# Fitting a minibinder to ribosomal protein bL9

How does a small helical protein grip a surface that is part oily and part polar? The site studied here, on the bacterial large ribosomal subunit protein bL9, sets leucine, tyrosine and phenylalanine among lysines, an arginine and exposed backbone. A binder has to cover the nonpolar groups without stranding the polar ones.

The target sequence is: MKVILQQDVKGLGKKGEIVNASDGYARNFLIPKKMAIYANDGNVHTVEQQKKAQEKRKAEERQAAEELKERIEKVTVTMKTKAGEGGRLFGSVTNKEIAEALQKQHKIKIDKRKINLSDPIKNLGDTVVEVKVYPNVSASMNVKVQAE

The 94-residue starting binder is: SRARELRQEIFRFMRREFRRIRRKGNQRLLRMIRLYWYPFAEFHREYSVEQLRNILRDLKRDIAEGEGDDGDDDDDEEEDEEVEEQMEEAIAAD

In silico complex, binder last:
Amino acid sequence: MKVILQQDVKGLGKKGEIVNASDGYARNFLIPKKMAIYANDGNVHTVEQQKKAQEKRKAEERQAAEELKERIEKVTVTMKTKAGEGGRLFGSVTNKEIAEALQKQHKIKIDKRKINLSDPIKNLGDTVVEVKVYPNVSASMNVKVQAE
Amino acid sequence: SRARELRQEIFRFMRREFRRIRRKGNQRLLRMIRLYWYPFAEFHREYSVEQLRNILRDLKRDIAEGEGDDGDDDDDEEEDEEVEEQMEEAIAAD
Repeated sequence: MKVILQQDVKGLGKKGEIVNASDGYARNFLIPKKMAIYANDGNVHTVEQQKKAQEKRKAEERQAAEELKERIEKVTVTMKTKAGEGGRLFGSVTNKEIAEALQKQHKIKIDKRKINLSDPIKNLGDTVVEVKVYPNVSASMNVKVQAE
Repeated sequence: SRARELRQEIFRFMRREFRRIRRKGNQRLLRMIRLYWYPFAEFHREYSVEQLRNILRDLKRDIAEGEGDDGDDDDDEEEDEEVEEQMEEAIAAD
């Protein structure tokens, strides 16, 4: 029979899932212990609609992230800082500064923690910095570092 | 007591059928018996004589219905060995 799990059940499924269980197992253990309820057309429909709504929301979040990636990849963030001979920076360009410049210059708000600076910017010129916009969605952001 | 006799009958039936089906390799049926085993092993002393009769009857019916099915499910030899050991321990203790 089909049941809707009211809690995680090891070897069977997670809370809120519709699963098949043998009739005796469900009747003697799952339902009496309130670990599951009978799946009827009404409550199965409700659970499926909730799952579809969640899937739609996740798809919309991913689509918005893809659009944000395109916006980031189309712009250049200009950083002005002090440099010495040969164009070497006196300090370093931080995630916070890049995020602030991105917002000021292009009206794109990004959490600074999503900006990957594992390879620090040490020289004047053009570079590409990765921005992790969403799980498995990363943007290549152009950063131009200029002398003050 | 009658409840204790029924609990022992169920333990022995589960072990016998689990061993038999394990030799046949019907993984779906083994999974079904494991699902019966876990709550029964934990809560068996809480069941009335009537509940124990229902469990045994329903378990026999579910096994009989499941023997006609293809046993297409994932193999978990380590879990099956552990469960069989637990069944033997329960029979010896109770």

All structures here are computed, and each reported effect comes from assessing a predicted interface rather than from measurement.

The binder meets bL9 mainly through its second and third helices, facing a helical stretch from target D23 to K33 and a loop at K10 to L12. Each mutant is made from, and compared with, the best design so far, called the template.

## Y36R, N54L, I55S and D62F

When Y to R at position 36, N to L at 54, I to S at 55 and D to F at 62 enter the template, predicted binding declines sharply. The mutant has no reliable pose, so only the old contacts can guide us.

Binder Y36 lies against target G24, Y25 and F29 and hydrogen bonds to the Y25 backbone. Binder D62 hydrogen bonds to S22 and the G24 backbone, I55 covers N28 and F29, and N54 only grazes N28. Several losses could contribute, and the template stays.

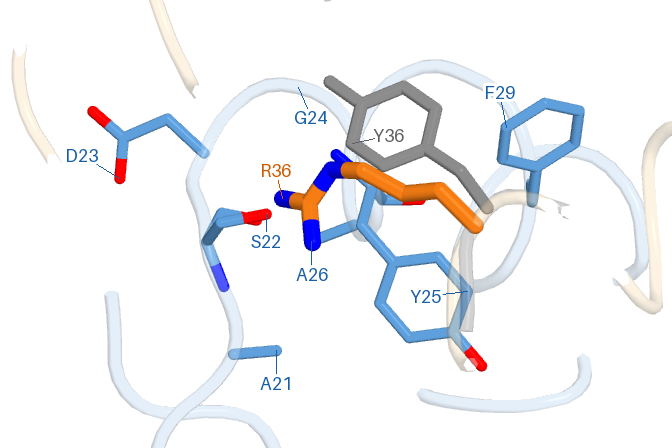
Y36R overlaid on the template's pose near target G24, Y25 and F29, with the old side chain gray, the new one orange and target residues blue. Here and below, any dashes link polar atoms that lie close in one sampled model; the text follows the consensus of the predictions, so the two can differ.

## R31K, Y36T, F43M and D62T

The predicted effect of R to K at position 31, Y to T at 36, F to M at 43 and D to T at 62 is a large reduction in binding, with no dependable pose.

In the template, R31 hydrogen bonds to the backbone of target G11, and F43 rests on target K33. Lysine keeps arginine's charge, but threonine is probably too short to stand in for Y36 and lacks the charge of D62.

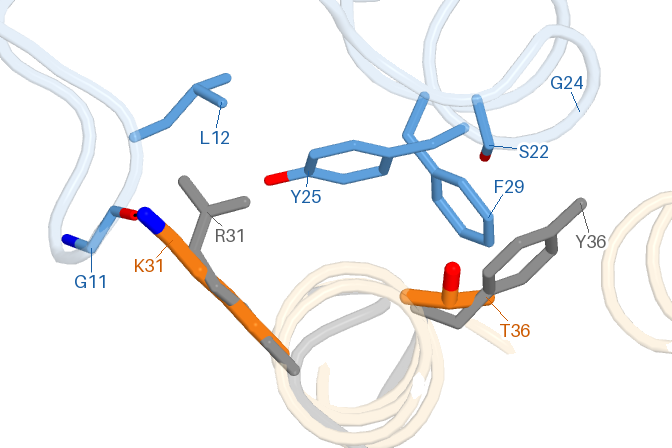
Y36T and R31K with target G11, G24, Y25 and F29.

## P39A

The binder is changed by P to A at position 39. What follows is an enhancement of predicted binding, and this mutant becomes the template.

Both side chains touch target F29, but new contacts appear nearby: binder L35 with target G11, Y38 with K10, and F43 with M35. Proline cannot donate a backbone hydrogen bond and tends to bend a helix, so alanine plausibly lets the second helix settle more fully against the target.

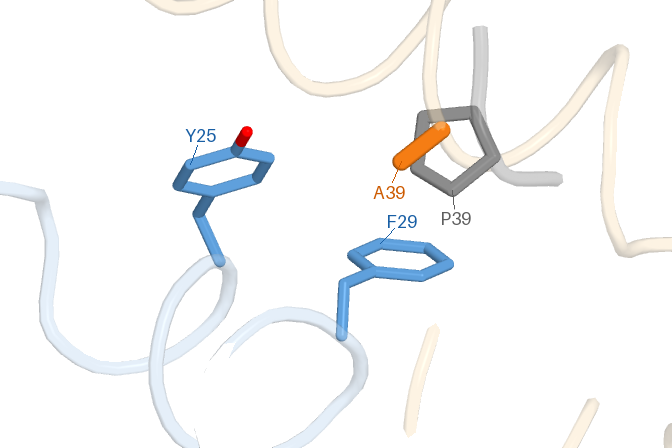
P39A beside target Y25 and F29.

## M32Y, L35Y, F43I and D62F

Following M to Y at position 32, L to Y at 35, F to I at 43 and D to F at 62, the binder is predicted to bind far more weakly, and its placement is uncertain.

Template M32 touches target S22, L35 fits against G11, L12 and Y25, and F43 spans K33 and M35. Two new tyrosines may crowd the interface, while phenylalanine's side chain cannot make the hydrogen bonds of D62.

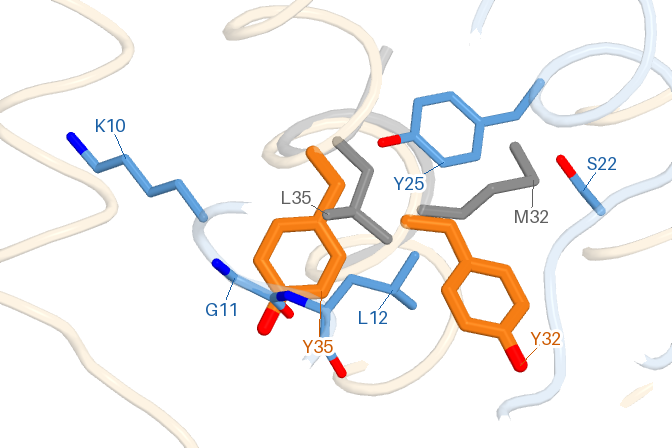
L35Y and M32Y overlaid on the template's pose near target G11, L12, S22 and Y25.

## D75L

With D to L at position 75, predicted binding holds steady. This residue sits in an acidic binder loop, and neither side chain makes lasting contact with bL9. A leucine with nothing to bury against has little to offer, and it is not kept.

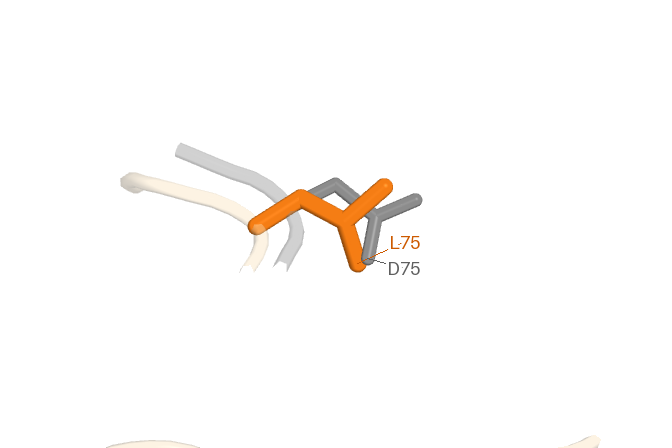
D75L, with no target residue close enough to draw.

## Y38K

The effect of Y to K at position 38 on predicted binding is neutral. The tyrosine, on the binder's second helix, leans on target K10, whereas lysine finds no steady partner. That contact appears dispensable, though the template keeps Y38.

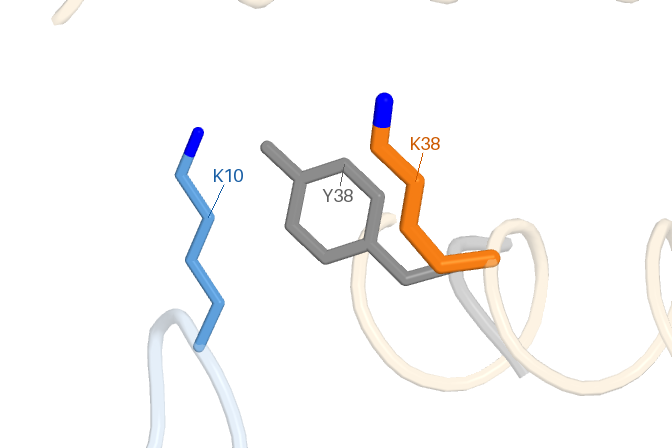
Y38K near target K10.

## F40W, E46N, I55M and R61N

The binder receives F to W at position 40, E to N at 46, I to M at 55 and R to N at 61. The predicted result is impaired binding.

W40 still touches target F29, and M55 still touches N28 and F29. N46, however, trades a salt bridge with target K33 for a glancing contact. N61 removes a positive charge from beside target R27, and binder Y47 and D62 gain contacts with K33 and the Y25 backbone, yet these do not compensate. The lost salt bridge is a reasonable suspect, although this mutant cannot isolate it.

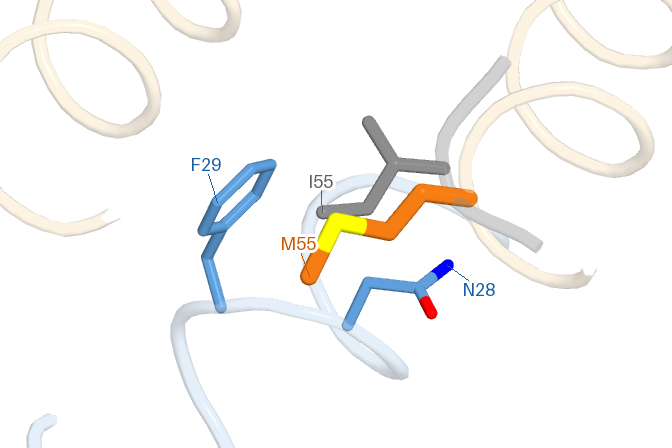
I55M against target N28 and F29.

## M32A, Y36F, I55W and D62E

After M to A at position 32, Y to F at 36, I to W at 55 and D to E at 62, the binder is expected to bind much more weakly. No convincing pose emerges.

Two replacements look mild, but F36 lacks the hydroxyl that could bond to the target Y25 backbone, and E62 carries its carboxylate one carbon farther out. Meanwhile, A32 shortens a side chain touching S22, and W55 adds bulk beside N28 and F29. Any of these could matter.

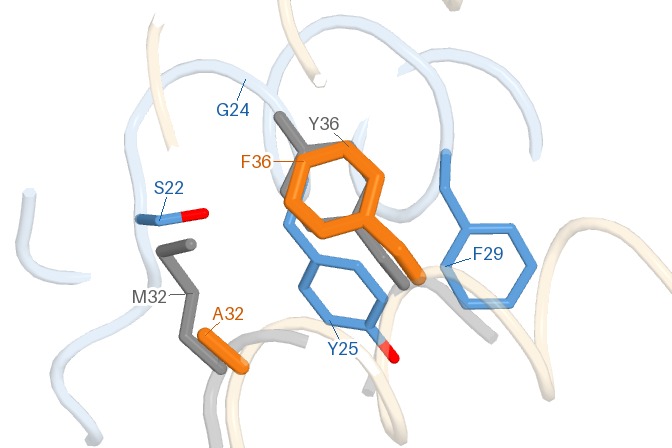
Y36F and M32A with target S22, G24, Y25 and F29.

## L35N

When L to N at position 35 is introduced, modelled binding declines. Leucine touches target G11, L12 and Y25, while asparagine holds on to Y25 alone. The two are similar in size, which suggests that this patch prefers a nonpolar surface to an amide that would rather be in water.

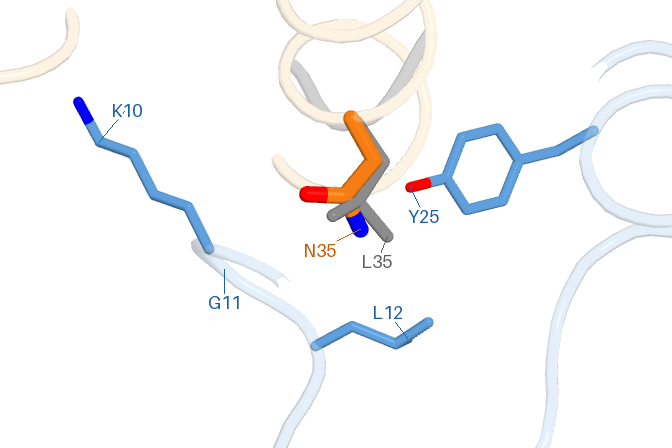
L35N beside target K10, G11, L12 and Y25.

## Y36V, A39V, F40Y and N54W

Judged against the template, Y to V at position 36, A to V at 39, F to Y at 40 and N to W at 54 bring a large reduction in predicted binding, leaving the pose unresolved.

Binder Y36, A39 and F40 all touch target F29, so much of that ring's surroundings changes at once. Valine is also less suited to a helix than alanine, and W54 puts a large ring where asparagine only brushes N28.

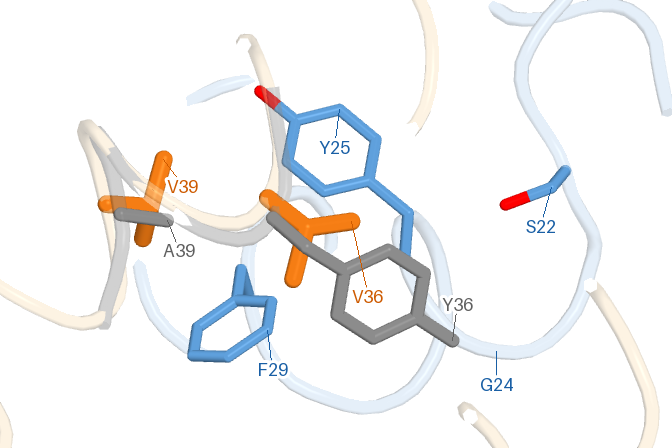
Y36V and A39V overlaid on the template's pose near target G24, Y25 and F29.

## Y38A, N54H, D58S and D62Q

The binder takes Y to A at position 38, N to H at 54, D to S at 58 and D to Q at 62. Severe impairment of binding is predicted, without a trustworthy pose.

Template D58 touches target G24 and hydrogen bonds to N28, one helical turn from D62 and its bonds to S22 and G24. Since Y38 seems dispensable and N54 makes little contact, the two aspartates are the likelier losses.

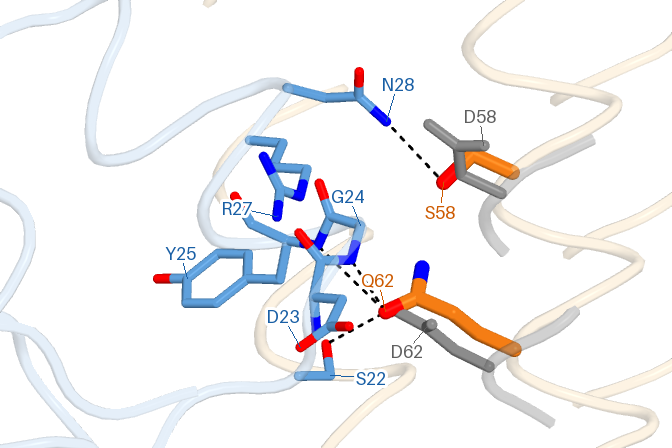
D62Q and D58S with target S22, G24, R27 and N28.

## L35I, F43Y, E46G and D62Q

Following L to I at position 35, F to Y at 43, E to G at 46 and D to Q at 62, predicted binding is far weaker, and the binder has no settled position.

Glycine cannot form the salt bridge with target K33 and may loosen the helix. Glutamine alters both charge and reach beside target S22. These changes obscure whether the subtler I35 and Y43 would be tolerated.

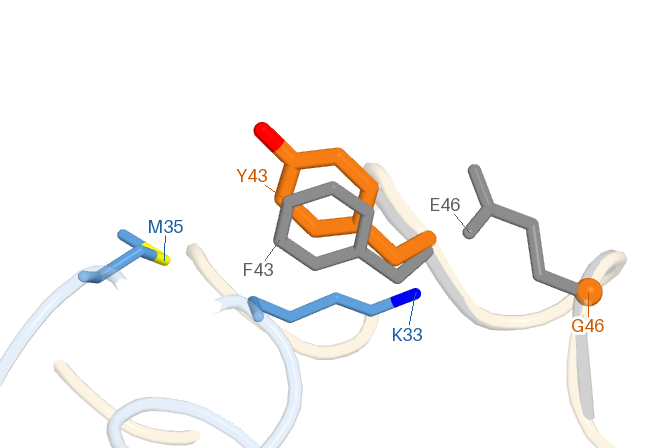
F43Y and E46G overlaid on the template's pose near target K33 and M35.

## I55Q

With I to Q at position 55 alone, predicted binding declines steeply. Glutamine still touches target N28 and F29, but binder F43 loses target M35, and binder Y47 loses a hydrogen bond to the N28 backbone.

Those losses may not explain so large a drop. Putting a polar amide against the F29 ring is probably costly in itself, a reminder that touching a residue is not the same as suiting it.

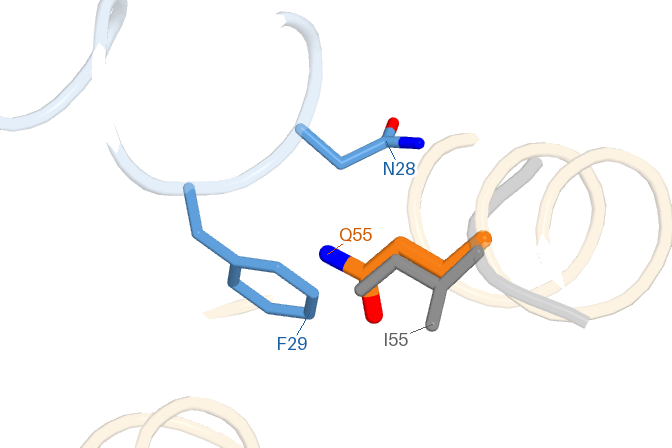
I55Q against target N28 and F29.

## L35R, E46A, Y47I and D62G

The computed effect of L to R at position 35, E to A at 46, Y to I at 47 and D to G at 62 is a large reduction in binding, with no credible pose.

Arginine brings charge to the patch around target L12, and isoleucine removes a ring that rests on F29. The side chains that bond to target K33 and S22 disappear too, so no single cause stands out.

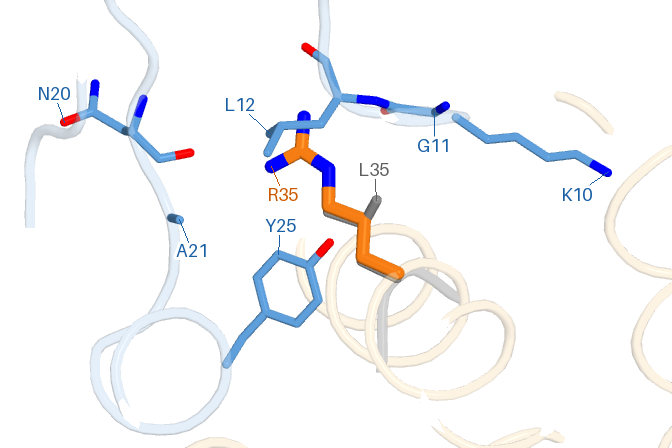
L35R overlaid on the template's pose near target K10, G11, L12 and Y25.

## Y36R, E46Q, Y47I and D58H

The binder is changed by Y to R at position 36, E to Q at 46, Y to I at 47 and D to H at 58. Predicted binding suffers heavily, and the pose is again uncertain.

Two rings that touch target F29 are gone, along with negative charges near K33 and R27. Binder D62 is intact, so keeping it is evidently not enough.

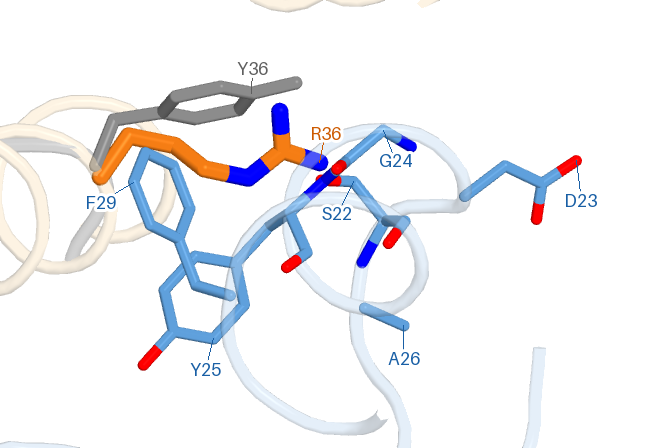
Y36R overlaid on the template's pose near target G24, Y25 and F29.

## Y47F, G66M, D70G and E85A

Following Y to F at position 47, G to M at 66, D to G at 70 and E to A at 85, the binder is predicted to bind more strongly. All four pass into the template.

Only position 47, in the loop after the second helix, steadily touches bL9. Phenylalanine gives up the hydrogen bond to the target N28 backbone, keeps F29 and adds K33, whose long hydrocarbon stem can suit a ring. Binder M32 also loses target S22. Better packing at 47 is plausible, but the other three replacements could act indirectly, so none earns sole credit.

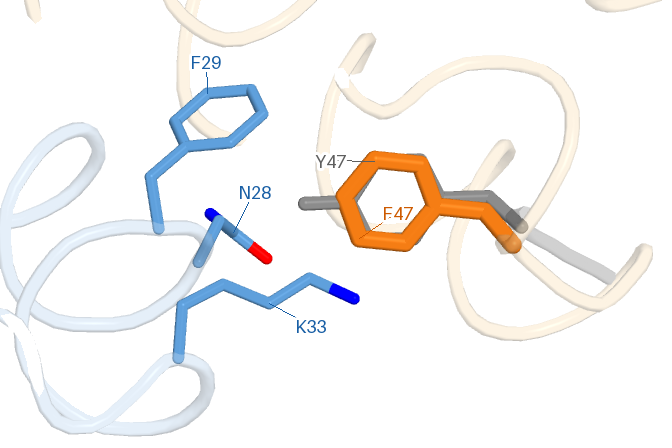
Y47F with target N28, F29 and K33.

## Y38H

When Y to H at position 38 is introduced, predicted binding holds steady. Like lysine earlier, histidine drops the contact with target K10 at no apparent cost, suggesting a forgiving edge of the interface. Y38 stays.

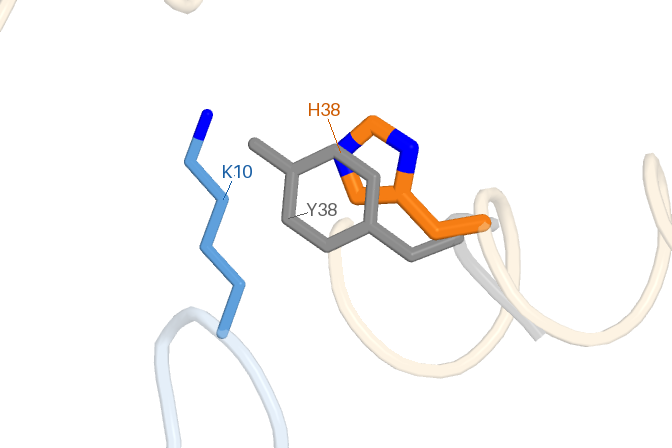
Y38H near target K10.

## F11L

The predicted effect of F to L at position 11 is neutral. Neither side chain, on the binder's first helix, makes steady contact with the target, and the template is unchanged.

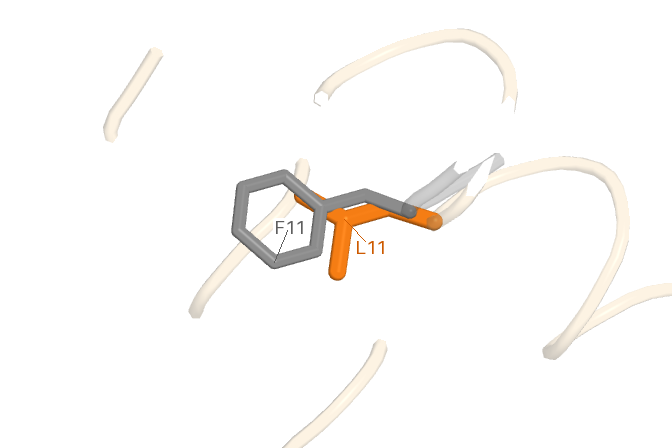
F11L, with no target residue close enough to draw.

## What bL9 wants from a binder

The best design carries P39A, Y47F, G66M, D70G and E85A. It has a confidently modelled interface and is predicted to bind far better than the starting binder.

Its sequence is: SRARELRQEIFRFMRREFRRIRRKGNQRLLRMIRLYWYAFAEFHREFSVEQLRNILRDLKRDIAEMEGDGGDDDDDEEEDEEVEAQMEEAIAAD

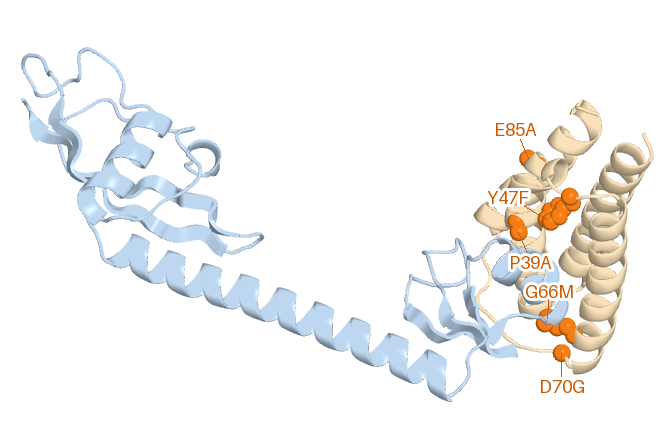
The final complex, with the target pale blue, the binder pale orange and side chains that differ from the start as orange spheres.

The predictions favor nonpolar cover for target F29, supplied by binder Y36, A39, F40, F47 and I55, and for the L12 and Y25 patch, supplied by L35. Single replacements give the clearest advice: prefer alanine to proline at 39, and avoid polar amides at 35 and 55. Position 38 is more tolerant.

Around that cover, the favored design places binder R31 at the target G11 backbone, F43 against K33 and M35, E46 opposite K33, D58 by R27 and N28, and D62 at S22 and G24. These are supported only by combined replacements, as is Y36. Still, every mutant without a reliable pose replaces Y36, D62 or both, so the predictions favor keeping that tyrosine and that aspartate, and avoiding changes to several of these contacts at once.